Side-chain swaps in a nanobody designed against Arp2/3 complex subunit 5

The target is actin-related protein 2/3 complex subunit 5 from land plants (Embryophyta).

Target sequence: MAEEGGRSGGGGGEDREDEDEDSEPVEAIINRIELKSRQVEWLLKSAQYAEALKTALDDSPTKTRDETCKSANWVVVHRVLMASKDTDALLSTLESEFYDILMKYIYRGLSTGDRPTCEQCLRLHEKLTEKAGMGCIVRALADKRHTV

Starting nanobody (VHH), numbered sequentially along the chain: QVQLQESGGGLVQAGGSLRLSCAASGRISRFVIAGWYRQAPGKEREFVATILFDGSTEYADSVKGRFTISRDNAKNTVYLQMNSLKPEDTAVYYCAASGDIPFLDLGSESEYDYWGQGTQVTVSS

The two are predicted to dock like this:
């Protein structure tokens, strides 16, 4: 394990509820994301786009510094975002607790330079800003502690 | 830093099979993406297959149904099973991997941070 497991303390400026994920082995985090990915695949095959999005966003690895964990969850989120051009279907039942994390993934998508991803992320950005307000954008761009 | 070592290349008759292995060494214990590329003499290197951390796969159209990519996470090893080989499969095969996918262009060489030295596969007619 590259990082000290189980040690608590004031590392990285993260709040206290984040410490267990920072000390958690990368393999454990990736295994949970792997299981989430299978659930998302099933939901997408069932055309349950809003549930798939909630599942992909839930327990996102914002508390680890490990880029492999972040990239693994990004793969799952991206799969959902690209599964339907119907942005209303994707966002139809999204609870407000997921707005900030989704905006972070939208900006990650915009940073890729992949044209289909950027186009979808721009559509989602517009819809989410309408639902959540501009504070969501500010929080997503300003938060350097809990990135995706 | 990660080092990738390919093995399993060689000479085989058309219609035959080979299995390539790619063992990762170094500091990365897991990668989010791994794949195989190949380069025939006088041609640009081309995508063959990729596998993600969750087991999902993509294949070039030219190998679909004949080649199978798989991985063993405990050994940090990726495999390419090549069946029904054709003379046009003759190439140097390269393993590639990354713990990060910054561009989401899985067929692009720029997605992969680490590359092996290549192993020769020759398919005689």
């Amino acid at each position: 394990m590259a990082e000290e497991g189980g040690r608590s303390g004031g590392g990285g400026g993260e709040d206290r509820e984040d410490e267990d994920e920072d000390s958690e082995p990368v393999e454990a985090i990736i295994n949970r994301i792997e299981l989430k990915s299978r659930q998302v695949e099933w939901l997408l095959k069932s055309a349950q786009y809003a549930e798939a999005l909630k599942t992909a966003l839930d327990d996102s690895p914002t508390k680890t510094r490990d880029e492999t964990c972040k990239s693994a969850n990004w793969v799952v989120v991206h799969r959902v975002l690209m599964a339907s051009k119907d942005t209303d279907a994707l966002l139809s039942t999204l609870e407000s607790e997921f707005y900030d994390i989704l905006m972070k993934y939208i900006y990650r998508g915009l940073s890729t330079g992949d044209r289909p991803t950027c186009e979808q992320c721009l559509r989602l950005h517009e819809k989410l800003t309408e639902k959540a307000g501009m504070g969501c954008i500010v929080r997503a761009l300003a938060d350097k502690r809990h990135t995706v | 830093q990660v080092q990738l070592q390919e093995s399993g290349g060689g000479l085989v008759q058309a219609g035959g099979s080979l299995r390539l292995s790619c063992a990762a060494s170094g500091r990365i214990s897991r990668f989010v993406i791994a794949g195989w590329y190949r380069q025939a003499p006088g041609k640009e290197r081309e995508f063959v297959a990729t596998i993600l951390f969750d087991g999902s796969t993509e294949y070039a159209d030219s190998v679909k149904g004949r080649f199978t990519i798989s991985r063993d996470n405990a050994k940090n090893t990726v495999y390419l099973q090549m069946n029904s080989l054709k003379p046009e499969d003759t190439a140097v095969y390269y393993c590639a991997a990354s713990g990060d996918i910054p561009f989401l262009d899985l067929g692009s060489e720029s997605e992969y941070d680490y590359w092996g030295q290549g192993t020769q596969v020759t398919v005689s007619s």

All structures and binding effects below are computed estimates that would need testing by experiment.

Round 1 applies I33R/F53W/D54N/G99N to the starting binder, and the predicted outcome for target engagement is a large loss. Beforehand, binder F53 in CDR2 rests against target I33, E34, A72 and V75, while its neighbour D54 hydrogen-bonds to target S37 and forms a salt bridge with R79. Tryptophan may crowd that patch, and asparagine removes the charge, but the variant cannot be placed reliably enough to tell. The starting design remains the running best.

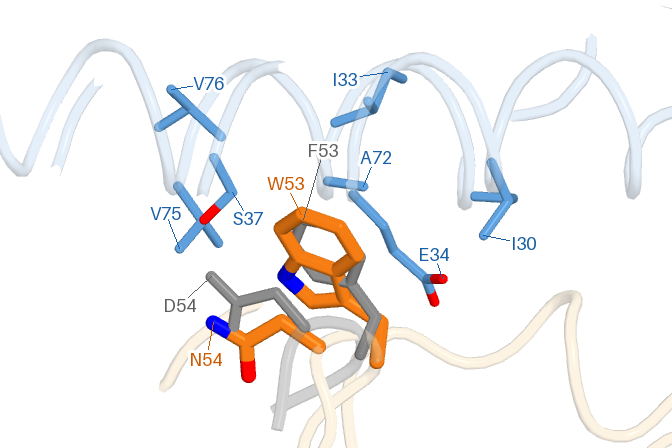
Binder swaps F53W/D54N near target I33, E34, S37 and V75, with old side chains in gray, new ones in orange and target residues in blue. Throughout, dashed lines are the polar contacts of just the one model drawn; the description keeps to bonds found in a majority of the models.

In round 2, the expected effect of F103P/L104P/E111A is much weaker binding. Binder L104 in CDR3 lies against target W74 and H78, whereas P104 meets target D114 instead. Binder position 103 loses its light contacts, and 111 has no stable partner either way. Consecutive prolines plausibly constrain the loop and draw it off the two target rings.

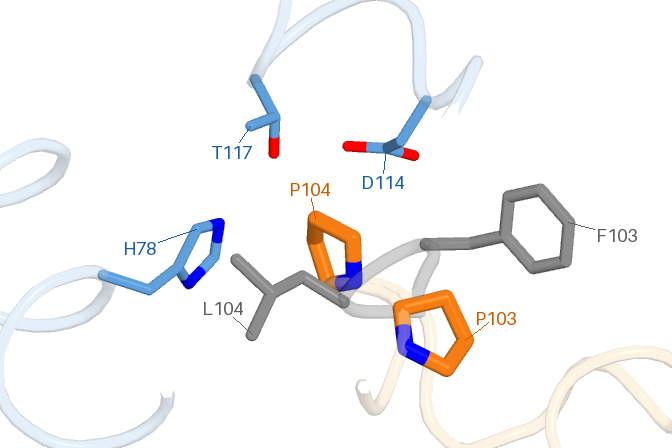
L104P/F103P near target H78, D114 and T117, with the old binder superimposed on the new pose.

Round 3 tests R30M/D54T/G99N/F103L; relative to the running best, predicted binding deteriorates sharply. Binder R30 and F103 only graze the target beforehand, but D54 pairs with target R79, and the binder's G99 backbone hydrogen-bonds to target T68. Losing the acid may matter, although no dependable complex emerges to separate the four swaps.

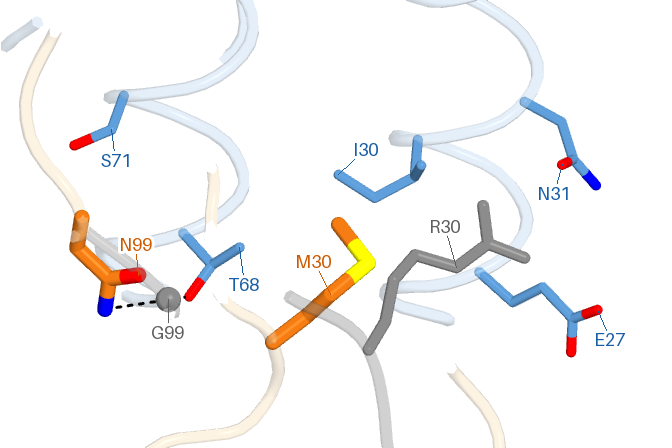
R30M/G99N beside target I30, N31, T68 and S71.

For V32Q/G99S/F103N in round 4, the computed outcome is a large loss of engagement. Binder V32 in CDR1 sits against the small target residues S71 and A72, where a longer, polar glutamine may fit poorly. The variant's placement is uncertain, so this reading rests on the old contacts alone.

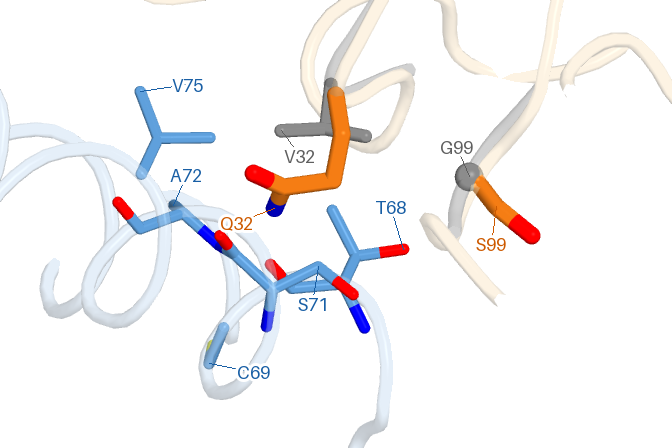
V32Q/G99S near target T68, S71 and A72, with the variant superimposed on the earlier design's pose.

The predicted effect of I28V/G99L/G107S in round 5 is stronger binding. Binder L99 keeps the backbone hydrogen bond to target T68, and binder positions 28 and 107 have no lasting contact before or after. Elsewhere, binder R30 gains a hydrogen bond to target N31 and a salt bridge with E34, while binder D100 loses its bonds to target S71 and R108. Leucine is less flexible than glycine and may settle CDR3 differently, but no swap is tested alone. This variant becomes the running best.

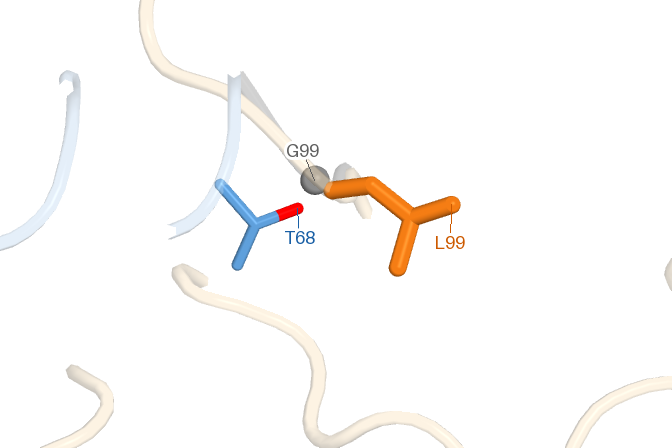
G99L beside target T68.

Round 6 introduces L99G/I101V, and modelled binding deteriorates against the running best. Binder position 99 loses its backbone hydrogen bond to target T68, and 101 loses those to target S71 and R108, although binder D100 regains its bond to S71. Because the lost bonds involve the main chain, these side chains probably help to position the loop. Neither swap is kept.

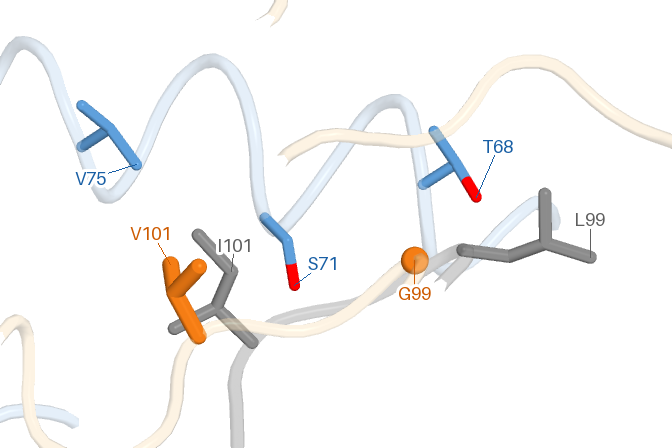
I101V/L99G with target T68, S71 and V75.

In round 7, the computed outcome of P102L/S108G is an improvement in engagement. Binder L102 only brushes target T112, as the proline does, and binder position 108 still has no regular partner. Nearby, binder L104 gains target T112 and T117 while giving up V75, and binder D100 eases away from target E67. Removing a proline and adding a glycine may let CDR3 reseat itself. Both swaps are carried forward.

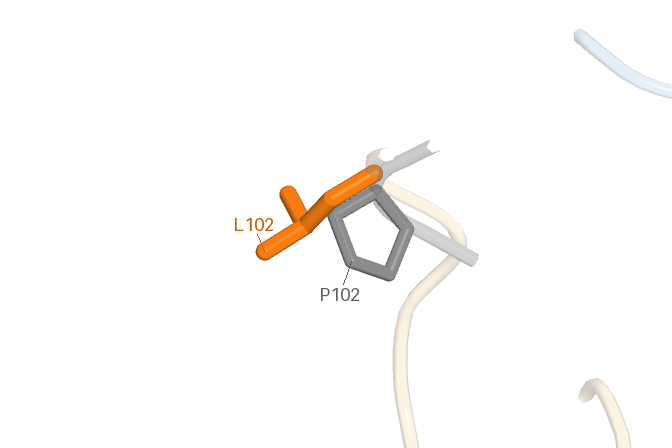
P102L, with no target residue near enough to be drawn.

The expected effect of I33A/D100E/L104I/L106F in round 8 is that binding strengthens. Binder I104 retains target W74, H78 and T112 and exchanges T117 for D114, keeping a nonpolar side chain against the rings. Binder F106 skims target V75, binder A33 makes no stable contact, and the binder's framework R71 gains a salt bridge with target E34. Binder E100 lies near the like-charged target E67, a possible cost that the other changes appear to outweigh. All four swaps enter the running best.

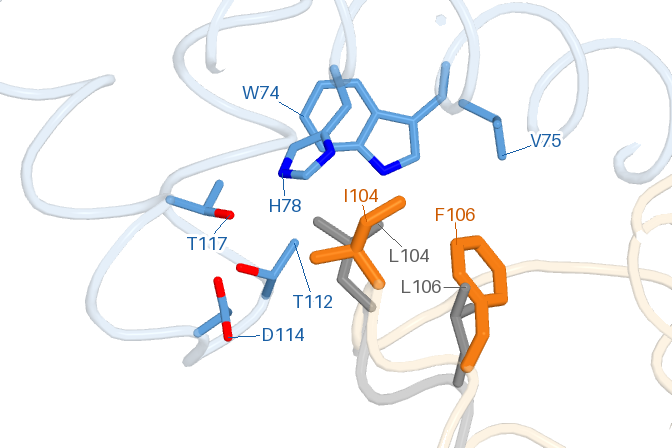
L104I/L106F with target W74, V75, H78, T112 and D114.

Round 9 tests L99G/E100D/L102P/I104G; relative to the running best, predicted binding falls steeply. Lacking a side chain, binder G104 only grazes target W74 and H78, and binder I101 also loses its packing against target S71 and W74. Binder D100 recovers a hydrogen bond to target S71 and a salt bridge with R108, which suggests that these polar gains cannot make up for the lost packing. The variant is set aside.

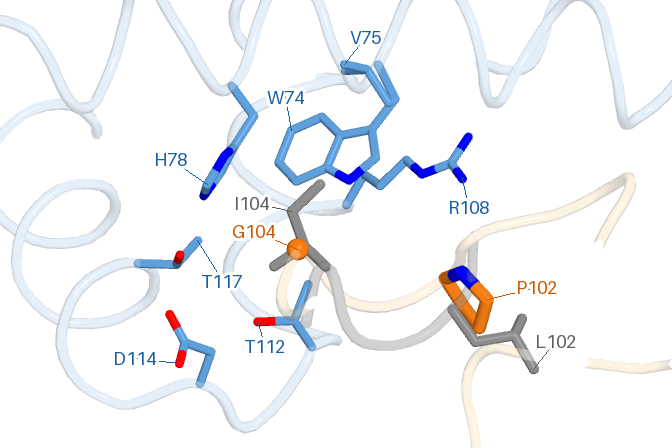
I104G/L102P with target W74, H78, R108, T112 and D114.

For F53L/F103H/I104Y/F106L in round 10, the modelled outcome is a large loss of engagement. The nanobody shifts on the target: its L53 meets target S71 and A72, and its Y104 meets target R79 instead of the W74 and H78 patch. Binder R30 loses target I30, N31 and E34. Reshaping both main hydrophobic contacts at once plausibly unseats the binder.

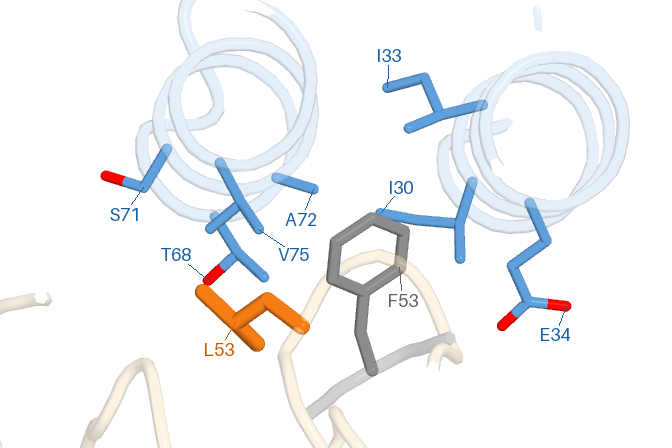
F53L among target I33, E34, S71, A72 and V75.

In round 11, the predicted effect of S29T/L99N/E100D/I104G is weaker binding. Binder G104 has no persistent contact, N99 lacks the backbone bond to target T68, and binder R71 loses target E34. In return, binder T29 reaches target V26, binder R27 bonds to T68, and binder F103 settles against target T112. These gains may explain why the loss is milder than in round 9, which also includes I104G.

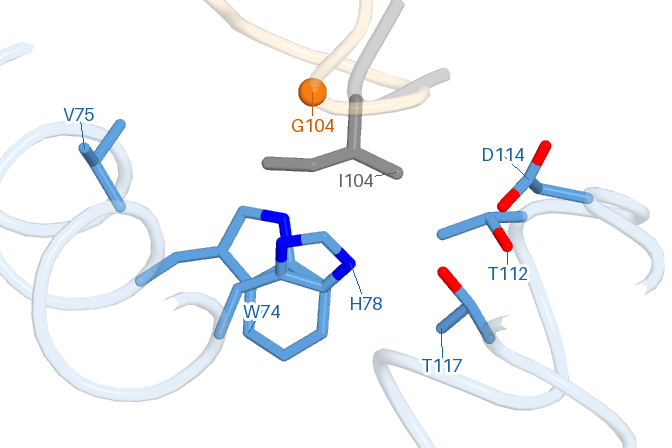
I104G beside target W74, H78, T112 and D114.

Round 12 introduces V32L/L99G, and computed binding deteriorates greatly against the running best. Binder L32 keeps target T68 and S71 and adds A72, while G99 preserves the backbone bond to T68. Further away, target E34 loses both its packing with binder D54 and its salt bridge with binder R71. Extra bulk at 32 or a looser CDR3 may be responsible, but the local contacts do not explain so large a drop.

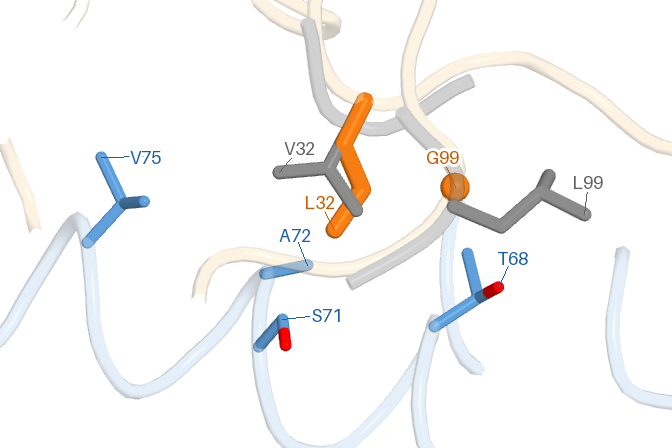
V32L/L99G with target T68, S71, A72 and V75.

The predicted outcome of R30Y/I101Y/L102N in round 13 is a large loss of engagement. Binder R30 combines packing against target I30, a hydrogen bond to N31 and a salt bridge with E34; the uncharged Y30 lies against target V26 and E27 instead. Binder Y101 keeps its backbone bonds but moves its packing to target V75, and N102 makes only glancing contacts. Target W74 thereby loses binder 101, and it loses I104 too, which probably compounds the missing charge pair.

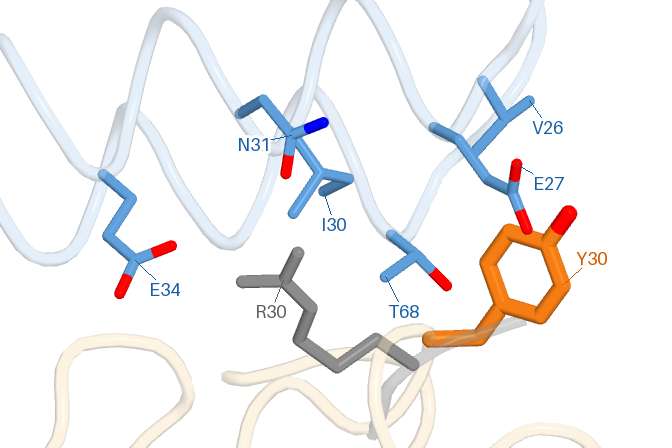
R30Y with target V26, E27, I30, N31 and E34.

In round 14, the expected effect of S29R/V32L/D54I/I101L is much weaker binding. Binder I54 still touches target S37, but its side chain can neither hydrogen-bond to it nor pair with target R79. Binder L101 trades target W74 for V75, and L32 again coincides with loss of the bridge from binder R71 to target E34. A new salt bridge between binder R29 and target D66 apparently does not compensate.

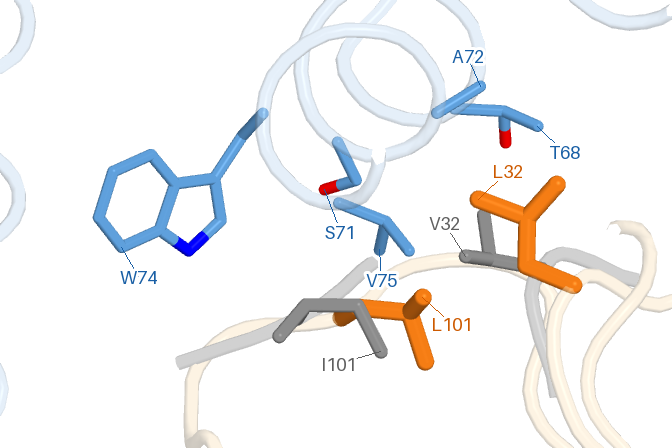
I101L/V32L with target T68, S71, A72, W74 and V75.

Round 15 tests S29D/R30T/S56D; relative to the running best, modelled binding deteriorates severely. The swaps remove the arginine that pairs with target E34 and add an acid to CDR1, which faces an already acidic surface. Binder S56 hydrogen-bonds to target R79, so aspartate there could in principle form a salt bridge, but the variant has no trustworthy placement in which to check this.

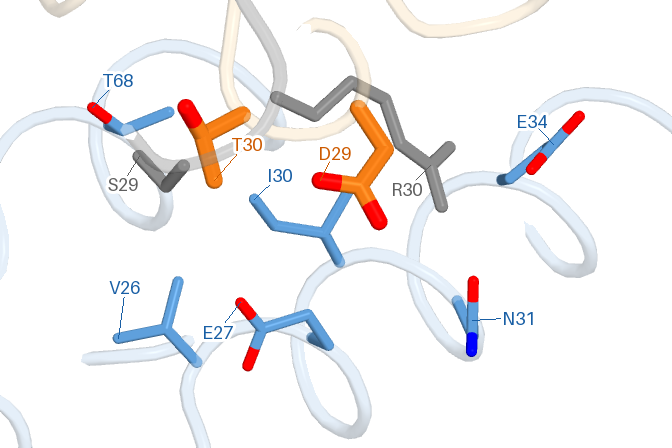
R30T/S29D near target E27, I30, N31 and E34, with the variant superimposed on the earlier design's pose.

For R30E/F53Y/I104L in round 16, the computed outcome is a large loss of engagement. Binder E30 would bring a like charge toward target E34, and Y53 would add a hydroxyl to a largely nonpolar patch. Leucine at 104 is a less likely cause, since earlier running bests carry it. The modelled complex is too uncertain to confirm these inferences.

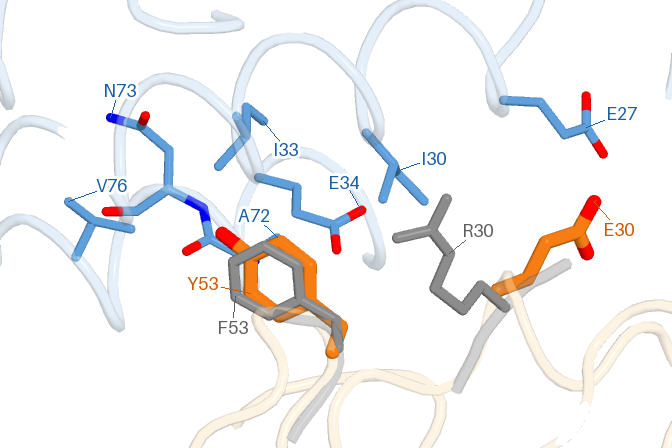
F53Y/R30E near target I30, I33, E34 and A72, with the variant superimposed on the earlier design's pose.

The predicted effect of F53W/D54E/L99R/I104T in round 17 is that binding becomes far weaker. All four binder positions contact the target in the running best. The swaps enlarge the ring at 53, lengthen the acid facing target R79, add charge near target T68 and shrink the side chain against target W74. As in round 1, which also alters 53 and 54, no reliable binding geometry results, and the cause cannot be assigned.

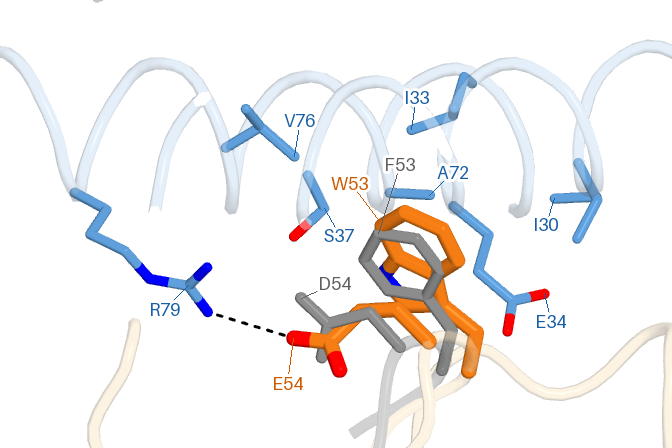
F53W/D54E with target I33, E34, S37, A72 and R79.

The overall best is the round 8 design, which carries I28V/I33A/G99L/D100E/P102L/L104I/L106F/G107S/S108G. It is predicted to bind far better than the starting nanobody, and its interface is modelled with confidence.

Final sequence: QVQLQESGGGLVQAGGSLRLSCAASGRVSRFVAAGWYRQAPGKEREFVATILFDGSTEYADSVKGRFTISRDNAKNTVYLQMNSLKPEDTAVYYCAASLEILFIDFSGESEYDYWGQGTQVTVSS

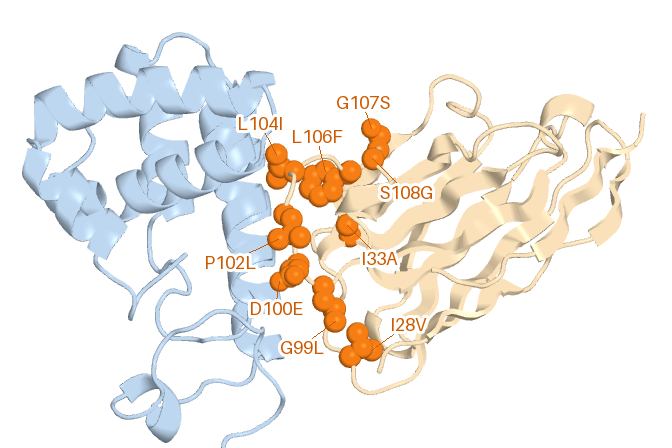
The whole final complex, with the target in pale blue, the binder in pale orange and side chains that differ from the start as orange spheres.

The predictions favor a binder with two hydrophobic anchors: F53 against target I33, E34, A72 and V75, and a branched aliphatic residue such as I104 against target W74, H78, T112 and D114. They also favor complementary polar groups, with binder arginines at 30 and 71 for target E34, aspartate at 54 for target S37 and R79, and serine at 56 for R79. A compact valine at binder 32 fits against target T68 and S71. In CDR3, L99 and I101 supply backbone bonds to target T68, S71 and R108, and I101 also covers target W74.

The computed gains come from combinations of CDR3 swaps and changes outside the direct contacts, all leaving binder R30, V32, F53 and D54 intact. Because swaps always come in groups, each single preference remains an inference. With that caveat, the predictions argue against removing the binder's charges at 30 or 54, enlarging 32, replacing F53, L99 or I101, or putting glycine, proline, threonine or tyrosine at 104, even when a new salt bridge appears elsewhere.